# Designing an antibody against a T9SS C-terminal target domain

The target was the T9SS C-terminal target domain-containing protein from Ignavibacteriales.

Target sequence, possibly one domain of the protein: MRMDGNIMSIWTALIDDSQLATGIEQEQHVPSEFRLYQNYPNPFNPETTISYDLKEPAHIQLKVYNVLGLEIATLVDESKQPGNYKVTVNARHLERSREMASGVYVYRLTTGKSEAVCKMVYLK

Starting antibody Fv, numbered sequentially along each chain: VH: QVQLVESGGGVAQPGRSLRLSCAASGFTFSKYGMHWVRQAPGKGLEWVAGINSLLDIIYYTDSVKGRFTISRDNSRSTLYLDINSLRAEDTAVYYCARLEVLDGEGYFDLWGLGTLVTVSS VL: DIQVTQSPSSLSAFVGDRVTITCRASQGIDSLFNWYQQKPGRAPKLLISSNGRLQRGVPSRFTASGSGTHFTLTISSLQPEDFATYYCQQIPISLTLAFGGGTKVDIK

The predicted pose of the binder on its target:
């Protein structure tokens, strides 16, 4: 059975024998690589989405830094299974009631073995 | 020894250019944000420019934007400041400074001795 | 932009005096403040980071406190080696690196 992302799509439960037109099978799709995508929208105001792929189980951290390298937020800090993931950032409601100023920021995804870094632009 | 050594200062006429260098030793240069801070004679400290260690993102104080260029060469552990279109108000001692980031804190924990730039007609 | 106002701009004091130097930011929410000492002809030296963390080799007569937009450096009993210019530096979450204007501490 093929699964779209981590969601199983089941066609066989909806079909009698005379209506099997496509024979849809759903498979779990595990990403082939560890990857951090550019956020969208970018620039953003006040929300953006960060996407990433995990090819294997890992404890991950996804953190936001200002251009000085100071950590301003932790968006994800947990163990995850392989898959495709998204997280939403709201510049007005960061951790500890912090509010972002307009400017360039960096987000960094780390595991025990890997890291990836991208920049994003907040424009009020 | 952990140290920063600036060079390239001197006397220059308005409208000319200078390159300042800062040689780092005793630490992993590429792991740190690096900055220039200047001090006009008899005046206070003014932050000028920085380049971070994450994506080498560059930022400037407004008064120098468009005239100054910060850069770094990690293979030579050297920070640069190219100062173009020099003005009298650029006369200052220029310090190279290392930004330490620890536990969500940021501070300049290592400074060079400075190099003097004098702009005179 | 965040403006940092440091006061007084200078003071004269006797050895043994208690000295207080103040920095205010025009805005900021729980900003971190660093304090530097600079002697003539020398580079600045970090004294206190993160609103009170005393750097190695800095005497305990130096203390810093404050929150919000108001921060102080106190020297409880001024010593001859403390005659210098002191600078605060605000490190906010936003991108603004601002030094205070400095406080020159002279012998009286």
């Amino acid at each position: 059975m093929r699964m779209d992302g981590n969601i199983m799509s089941i066609w066989t439960a909806l079909i009698d024998d005379s209506q099997l037109a496509t024979g849809i099978e759903q498979e779990q799709h595990v990403p082939s690589e560890f990857r951090l995508y550019q956020n969208y929208p970018n620039p953003f105001n006040p929300e953006t989405t960060i996407s990433y792929d995990l090819k294997e189980p890992a404890h991950i951290q996804l953190k936001v830094y200002n251009v000085l390298g100071l950590e301003i937020a932790t968006l994800v800090d947990e163990s995850k299974q392989p898959g495709n993931y998204k997280v939403t950032v709201n510049a007005r409601h960061l951790e500890r009631s912090r509010e972002m100023a307009s400017g360039v920021y960096v987000y960094r995804l780390t595991t025990g073995k890997s890291e990836a870094v991208c920049k994003m632009v907040y424009l009020k | 020894q952990v140290q920063l050594v600036e060079s390239g200062g001197g006397v220059a006429q308005p409208g000319r250019s200078l390159r300042l260098s800062c040689a780092a030793s005793g630490f992993t240069f590429s792991k740190y944000g690096m900055h220039w801070v200047r001090q006009a004679p008899g005046k206070g400290l003014e932050w000028v420019a920085g380049i971070n260690s994450l994506l080498d993102i560059i930022y400037y104080t407004d008064s120098v934007k468009g005239r100054f260029t910060i850069s770094r060469d990690n293979s030579r552990s050297t920070l640069y400041l190219d100062i173009n279109s020099l003005r009298a108000e650029d006369t200052a001692v220029y310090y190279c400074a290392r930004l330490e980031v620890l536990d969500g804190e940021g501070y300049f924990d290592l400074w060079g001795l400075g190099t003097l730039v004098t702009v005179s007609s | 932009d965040i403006q940092v106002t440091q006061s007084p701009s200078s003071l004269s004091a006797f050895v043994g005096d208690r000295v207080t130097i103040t920095c205010r930011a025009s805005q900021g929410i729980d900003s971190l403040f660093n304090w530097y000492q600079q002697k003539p002809g020398r580079a600045p030296k970090l004294l206190i980071s993160s609103n009170g963390r005393l750097q190695r080799g800095v005497p305990s007569r130096f203390t810093a406190s404050g929150s919000g937009t108001h921060f102080t450096l106190t020297i409880s009993s001024l010593q001859p080696e403390d005659f210098a210019t002191y600078y605060c530096q605000q490190i906010p979450i936003s991108l603004t690196l601002a030094f205070g204007g400095g406080t020159k501490v002279d012998i009286k």

All the structures and binding effects you will meet here were computed, and none was measured.

## Heavy-chain G106Y

Our first change, heavy-chain G106Y, was likely a setback for predicted binding. Gly106, in CDR-H3, had only grazed the target's Leu70, and with tyrosine there the antibody could not be placed reliably. The ring may have lacked room, or the loop may have needed glycine's flexibility. The starting design stayed.

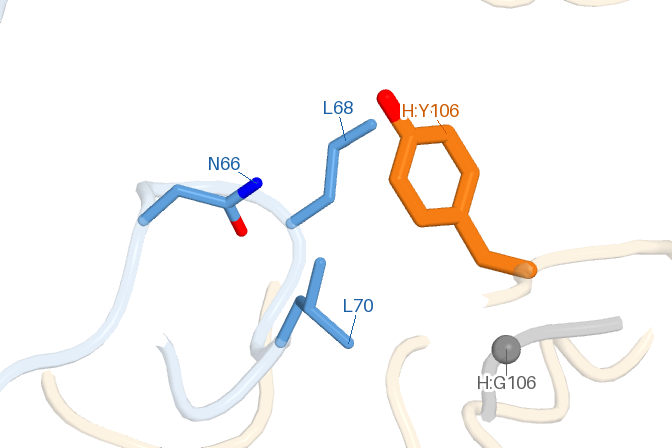
Heavy-chain G106Y near target Asn66, Leu68 and Leu70, with the old side chain gray, the new one orange and target residues blue, as in every close-up. These views use one predicted model apiece and draw its polar contacts as dashes; the text goes by what most predictions agree on, which may be fewer bonds.

## Light-chain L95S

Modeling suggested that, upon light-chain L95S, the antibody gained affinity for the target. Leu95, in CDR-L3, had rested against the target's Val67 and Leu68, whereas serine just brushed Asn66 and Leu68. Heavy-chain Tyr59 also let go of Leu68. Less packing hardly explained a gain, though a small polar residue may have suited the loop better. This became the best design so far, and Ser95 was carried forward.

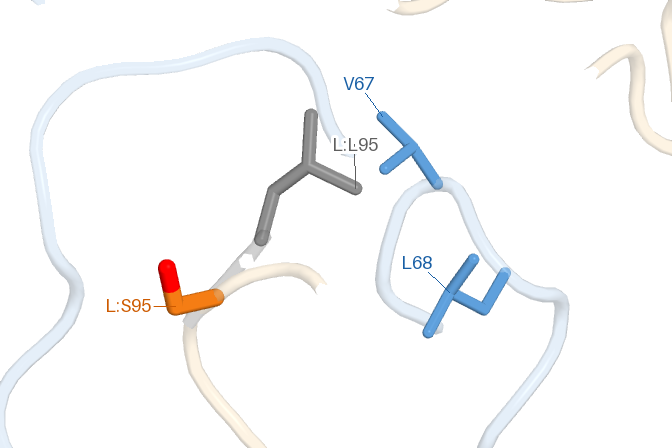
Light-chain L95S beside target Val67 and Leu68.

## Light-chain D30Y

Light-chain D30Y was predicted to impair binding severely. Asp30, in CDR-L1, had formed a salt bridge with the target's Arg98, and the tyrosine design gave no trustworthy complex. Tyrosine both removed the negative charge and added bulk, so we could not tell which mattered. Asp30 stayed.

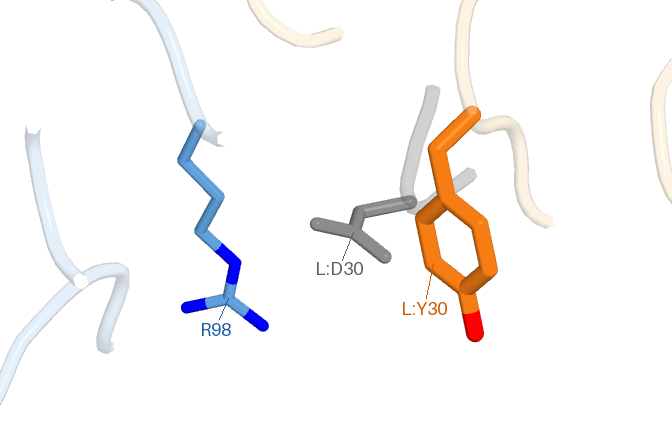
Light-chain D30Y, laid onto the earlier design's pose, with target Arg98.

## Heavy-chain V101P

Following heavy-chain V101P, predicted binding was reduced. Valine had reached from CDR-H3 to the target's Gly69 and Leu70, but proline held no lasting contact. Light-chain Ile91 lost Leu70 too, although light-chain Ser94 gained a backbone hydrogen bond to the target's Asn66. That bond apparently could not make up for the lost hydrophobic cover on Leu70, and we kept valine.

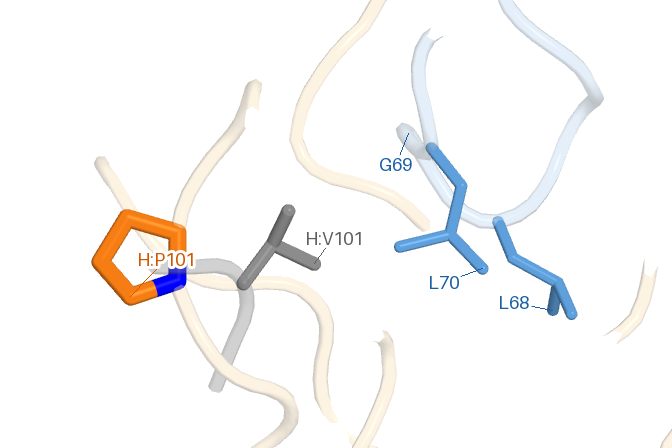
Heavy-chain V101P with target Leu68, Gly69 and Leu70.

## Light-chain L97F

Light-chain L97F was worth a look, because it sharply weakened predicted binding. Leu97, in CDR-L3, had sat against the target's Leu68, and with phenylalanine no dependable binding position emerged. Both side chains are hydrophobic, so the likely trouble was shape: a broad, rigid ring where a branched chain had fitted. Leucine remained.

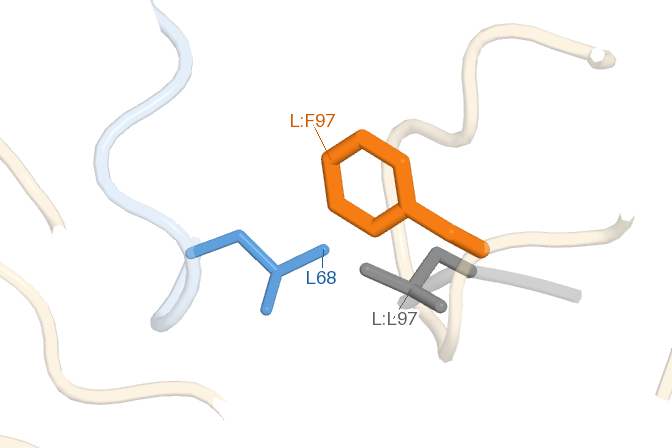
Light-chain L97F next to target Leu68.

## Light-chain S94Q

The antibody bearing light-chain S94Q was expected to stick to the target about as well as the best design so far. Ser94, in CDR-L3, had skimmed the target's Glu99, Ala101 and Tyr105. The longer glutamine settled against Ala101, and heavy-chain Tyr59 regained the target's Leu68. So added contact did not necessarily mean added predicted affinity, and serine stayed.

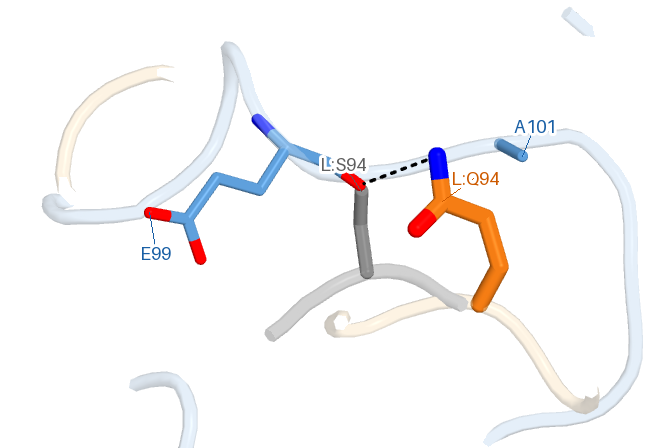
Light-chain S94Q near target Glu99 and Ala101, with the old binder laid onto the new pose.

## Heavy-chain N52L

Heavy-chain N52L was likely a major setback. Asn52, in CDR-H2, had done two jobs, lying against the target's Val67 and hydrogen bonding to its backbone. With leucine, the complex became uncertain. Leucine is similar in size, but its side chain cannot form hydrogen bonds, which suggested that the amide mattered. We kept asparagine.

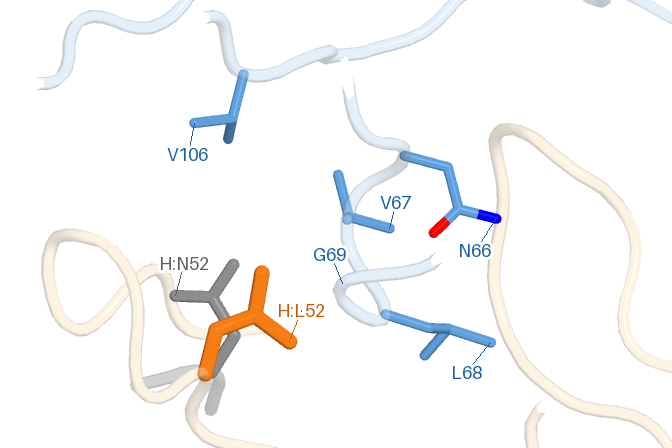
Heavy-chain N52L with target Asn66 through Gly69 and Val106.

## Heavy-chain L55F

Modeling suggested that, upon heavy-chain L55F, the antibody lost affinity. Leu55, in CDR-H2, had spread across the target's strands, touching Val106, Val117, Cys118 and Lys119. Phenylalanine kept only Val117, and neighboring heavy-chain Leu54 lost the target's Val106. The larger side chain thus covered less, presumably because it fitted the surface less closely. The change was dropped.

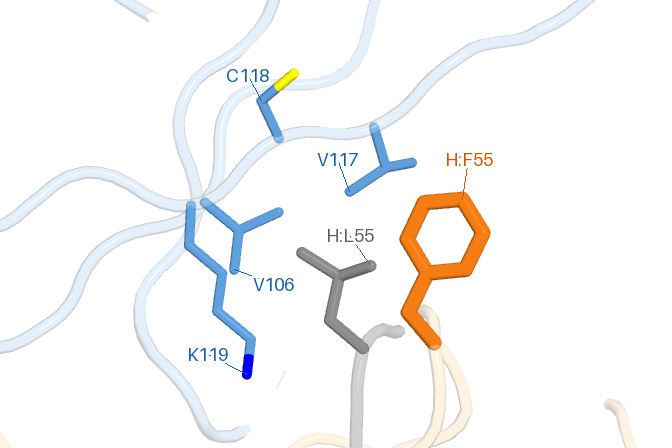
Heavy-chain L55F with target Val106, Val117, Cys118 and Lys119.

## Heavy-chain L55I

Heavy-chain L55I was expected to impair binding as well. Isoleucine retained the target's Val117 and Lys119 but missed Val106 and Cys118. Notice that it has the same atoms as leucine, and simply branches closer to the backbone. As with phenylalanine, shape seemed to matter beyond hydrophobicity, and Leu55 stayed.

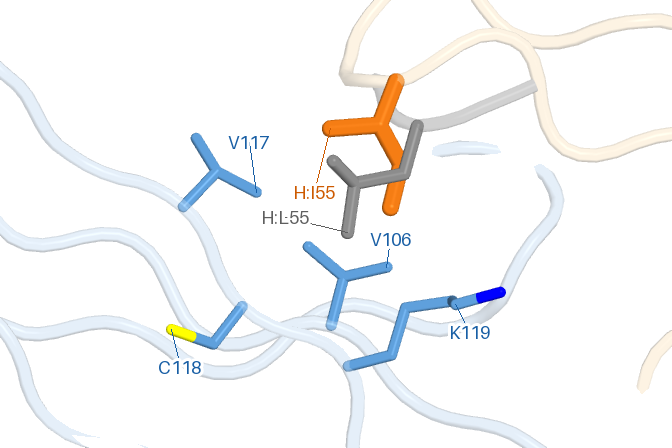
Heavy-chain L55I with target Val106, Val117, Cys118 and Lys119.

## Heavy-chain I57P

Following heavy-chain I57P, predicted binding fell steeply. Ile57, in CDR-H2, had leaned on the target's Val67, and the proline design found no convincing fit. Proline offers less hydrophobic reach and also constrains the backbone, and either could have been responsible. Isoleucine was retained.

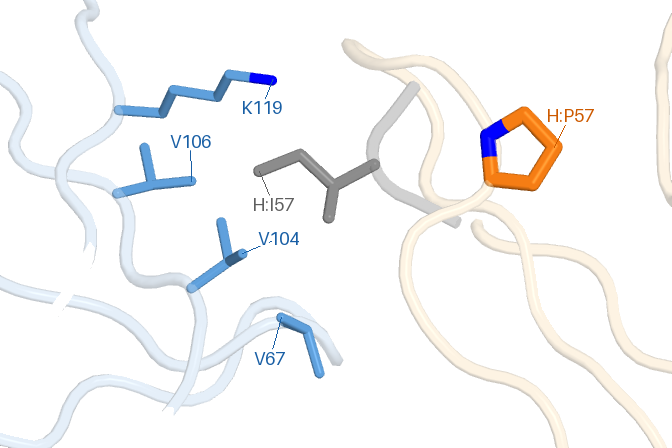
Heavy-chain I57P, laid onto the earlier design's pose, with target Val67, Val104, Val106 and Lys119.

## Heavy-chain Y59P

Heavy-chain Y59P deserved a look, because it left predicted binding about where it was. Tyr59, in CDR-H2, had touched the target's Val67, while proline made no steady contact, and the antibody shifted on the target. Heavy-chain Leu54 left the target's Tyr65, and heavy-chain Leu55 left Val117 and Lys119. In exchange, Leu54 and heavy-chain Asp56 moved against Lys119, with Leu54 adding a backbone hydrogen bond to it. The new contacts may have offset the old, but with no net gain we kept tyrosine.

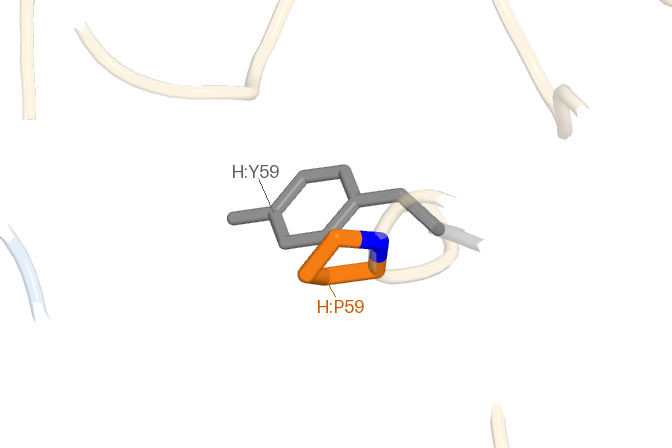
Heavy-chain Y59P, with the old binder laid onto the new pose and no target residue close enough to draw.

## Heavy-chain N52D

The antibody bearing heavy-chain N52D was predicted to stick far worse than the best design so far. In place of asparagine's hold on the target's Val67, we got no credible arrangement. Aspartate keeps nearly the same shape, but it is charged and ordinarily cannot donate a side-chain hydrogen bond. Taken with leucine, this pointed to a need for a neutral donor facing the target's backbone. Asn52 stayed.

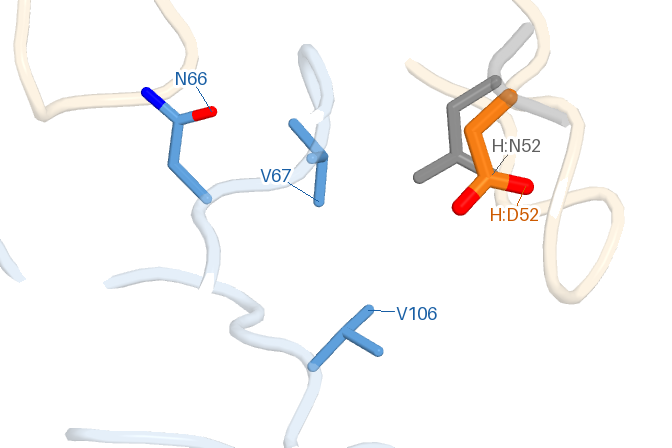
Heavy-chain N52D with target Asn66, Val67 and Val106.

## Heavy-chain L54K

Heavy-chain L54K was likely a large step backward. Leu54, in CDR-H2, had nestled against the target's Tyr65 and Val106, and with lysine the binding position was unresolved. Putting a charge on that hydrophobic patch was probably costly, and the target's nearby Arg108 may have repelled it. We kept leucine.

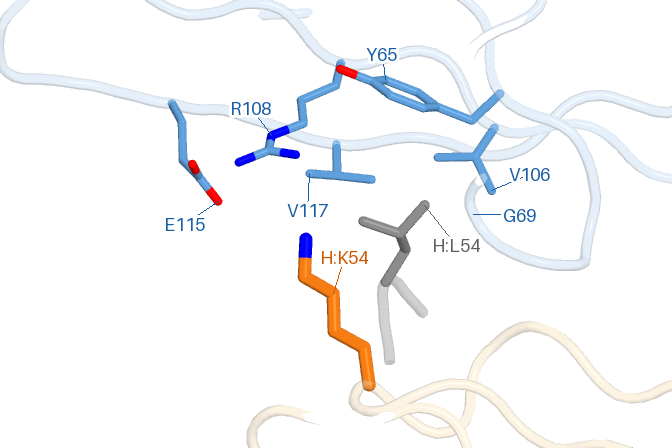
Heavy-chain L54K, laid onto the earlier design's pose, with target residues including Tyr65, Val106 and Arg108.

## Heavy-chain I57N

Modeling suggested that, upon heavy-chain I57N, the antibody lost much of its affinity. Where isoleucine had met the target's Val67, asparagine yielded no reliable complex. Because asparagine lacks proline's ring, backbone rigidity alone could not explain both results. The simpler inference was that this position needed a sizable hydrophobic side chain, and Ile57 remained.

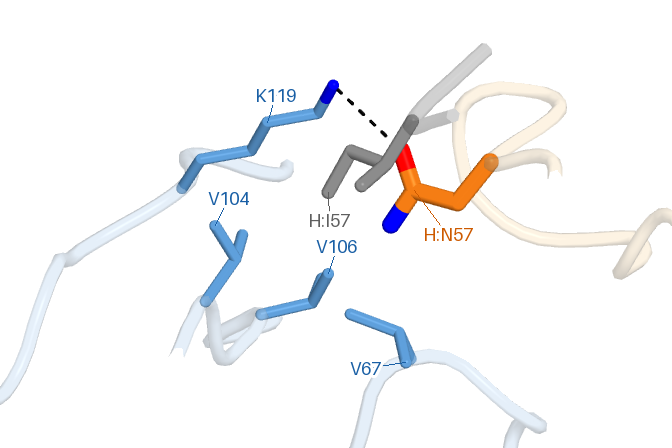
Heavy-chain I57N with target Val67, Val104, Val106 and Lys119.

## Heavy-chain I58A

Heavy-chain I58A was predicted to improve binding by a wide margin. Neither isoleucine nor alanine at this CDR-H2 position kept any steady contact with the target. Elsewhere, heavy-chain Tyr59 recovered the target's Leu68, and light-chain Ile91 lost Leu70. These contacts did not explain the gain, since Tyr59 had made the same recovery with light-chain S94Q to no benefit. Perhaps the smaller side chain let the loop settle more comfortably. Ala58 joined light-chain Ser95 in the new best design so far.

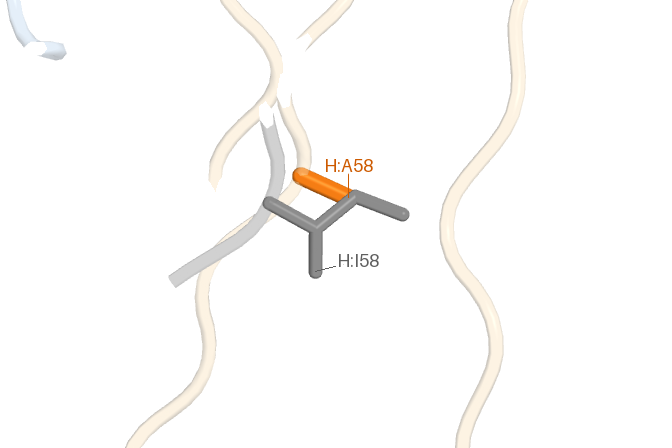
Heavy-chain I58A, with no target residue close enough to draw.

## Heavy-chain L55W

Following heavy-chain L55W, predicted binding was greatly reduced. Tryptophan kept the target's Val106 and Val117 but gave up leucine's contacts with Cys118 and Lys119. Like phenylalanine and isoleucine, it missed Cys118 and covered only part of the patch, again suggesting a surface matched to leucine's shape. The change was discarded.

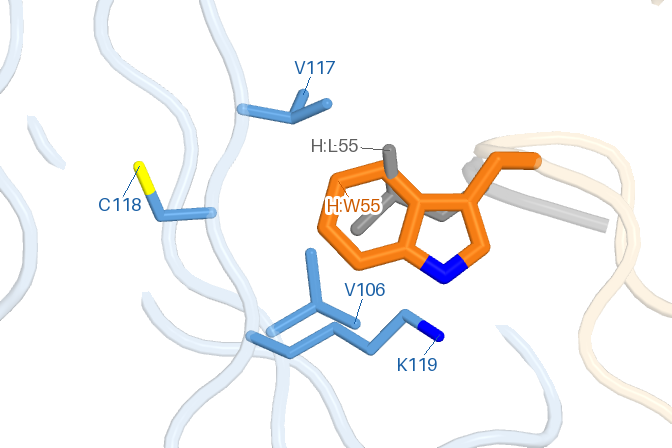
Heavy-chain L55W with target Val106, Val117, Cys118 and Lys119.

## Light-chain P92S

Light-chain P92S merited a look, because it improved predicted binding. Pro92, in CDR-L3, had only lightly touched the target's Asn66, Leu68 and Leu70. Serine made a backbone hydrogen bond to Asn66, and light-chain Ile91 returned to Leu70. Replacing proline frees a backbone NH and relaxes the loop, which may have allowed both.

The gain came even though light-chain Asp30 lost its salt bridge to the target's Arg98. Looking back, then, the predicted damage from D30Y may have involved more than losing that bridge. Ser92 was kept.

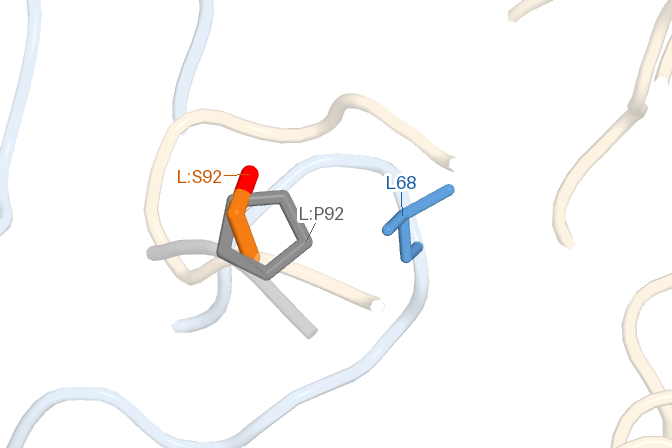
Light-chain P92S near target Leu68.

## What the predictions favored

The best design overall combined light-chain L95S, heavy-chain I58A and light-chain P92S. It was predicted to bind far better than the start, and its modeled interface was a confident one.

Final sequence: VH: QVQLVESGGGVAQPGRSLRLSCAASGFTFSKYGMHWVRQAPGKGLEWVAGINSLLDIAYYTDSVKGRFTISRDNSRSTLYLDINSLRAEDTAVYYCARLEVLDGEGYFDLWGLGTLVTVSS VL: DIQVTQSPSSLSAFVGDRVTITCRASQGIDSLFNWYQQKPGRAPKLLISSNGRLQRGVPSRFTASGSGTHFTLTISSLQPEDFATYYCQQISISSTLAFGGGTKVDIK

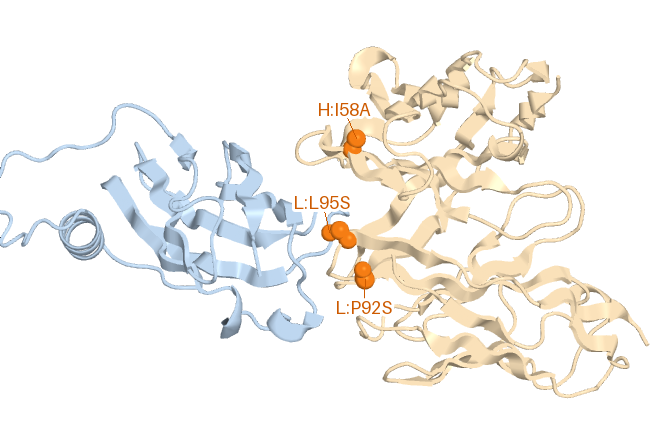
The whole final complex, with the target pale blue, the binder pale orange and the side chains that differ from the start as orange spheres.

So what did this target want? The predictions favored a close grip on its loop from Asn66 to Leu70, largely through aliphatic side chains. Heavy-chain Leu99 and Tyr59 and light-chain Ile91 and Leu97 surrounded the target's Leu68, while heavy-chain Val101 and light-chain Ile91 covered Leu70. Tyr59 also touched the target's Val67, though it proved replaceable. Hydrogen bonds completed the grip: a neutral amide at heavy-chain 52 for the backbone of Val67, and the backbone of light-chain Ser92 and Ile93 for Asn66.

On the target's neighboring strands, the predictions again favored aliphatic residues. Heavy-chain Leu54 suited Tyr65 and Val106, and heavy-chain Leu55 suited Val106 and Val117 through Lys119. Heavy-chain Ile57 ended up against Lys119, and light-chain Ile93 against Ile72. Smaller residues were preferred where the original gave little or dispensable contact, with alanine at heavy-chain 58 and serine at light-chain 92 and 95.

Finally, the predictions argued against aromatic bulk at heavy-chain 55 and 106 or light-chain 30 and 97, and even against isoleucine at heavy-chain 55. They also disfavored leucine or aspartate at heavy-chain 52, lysine at heavy-chain 54, asparagine at heavy-chain 57, and proline at heavy-chain 57 or 101.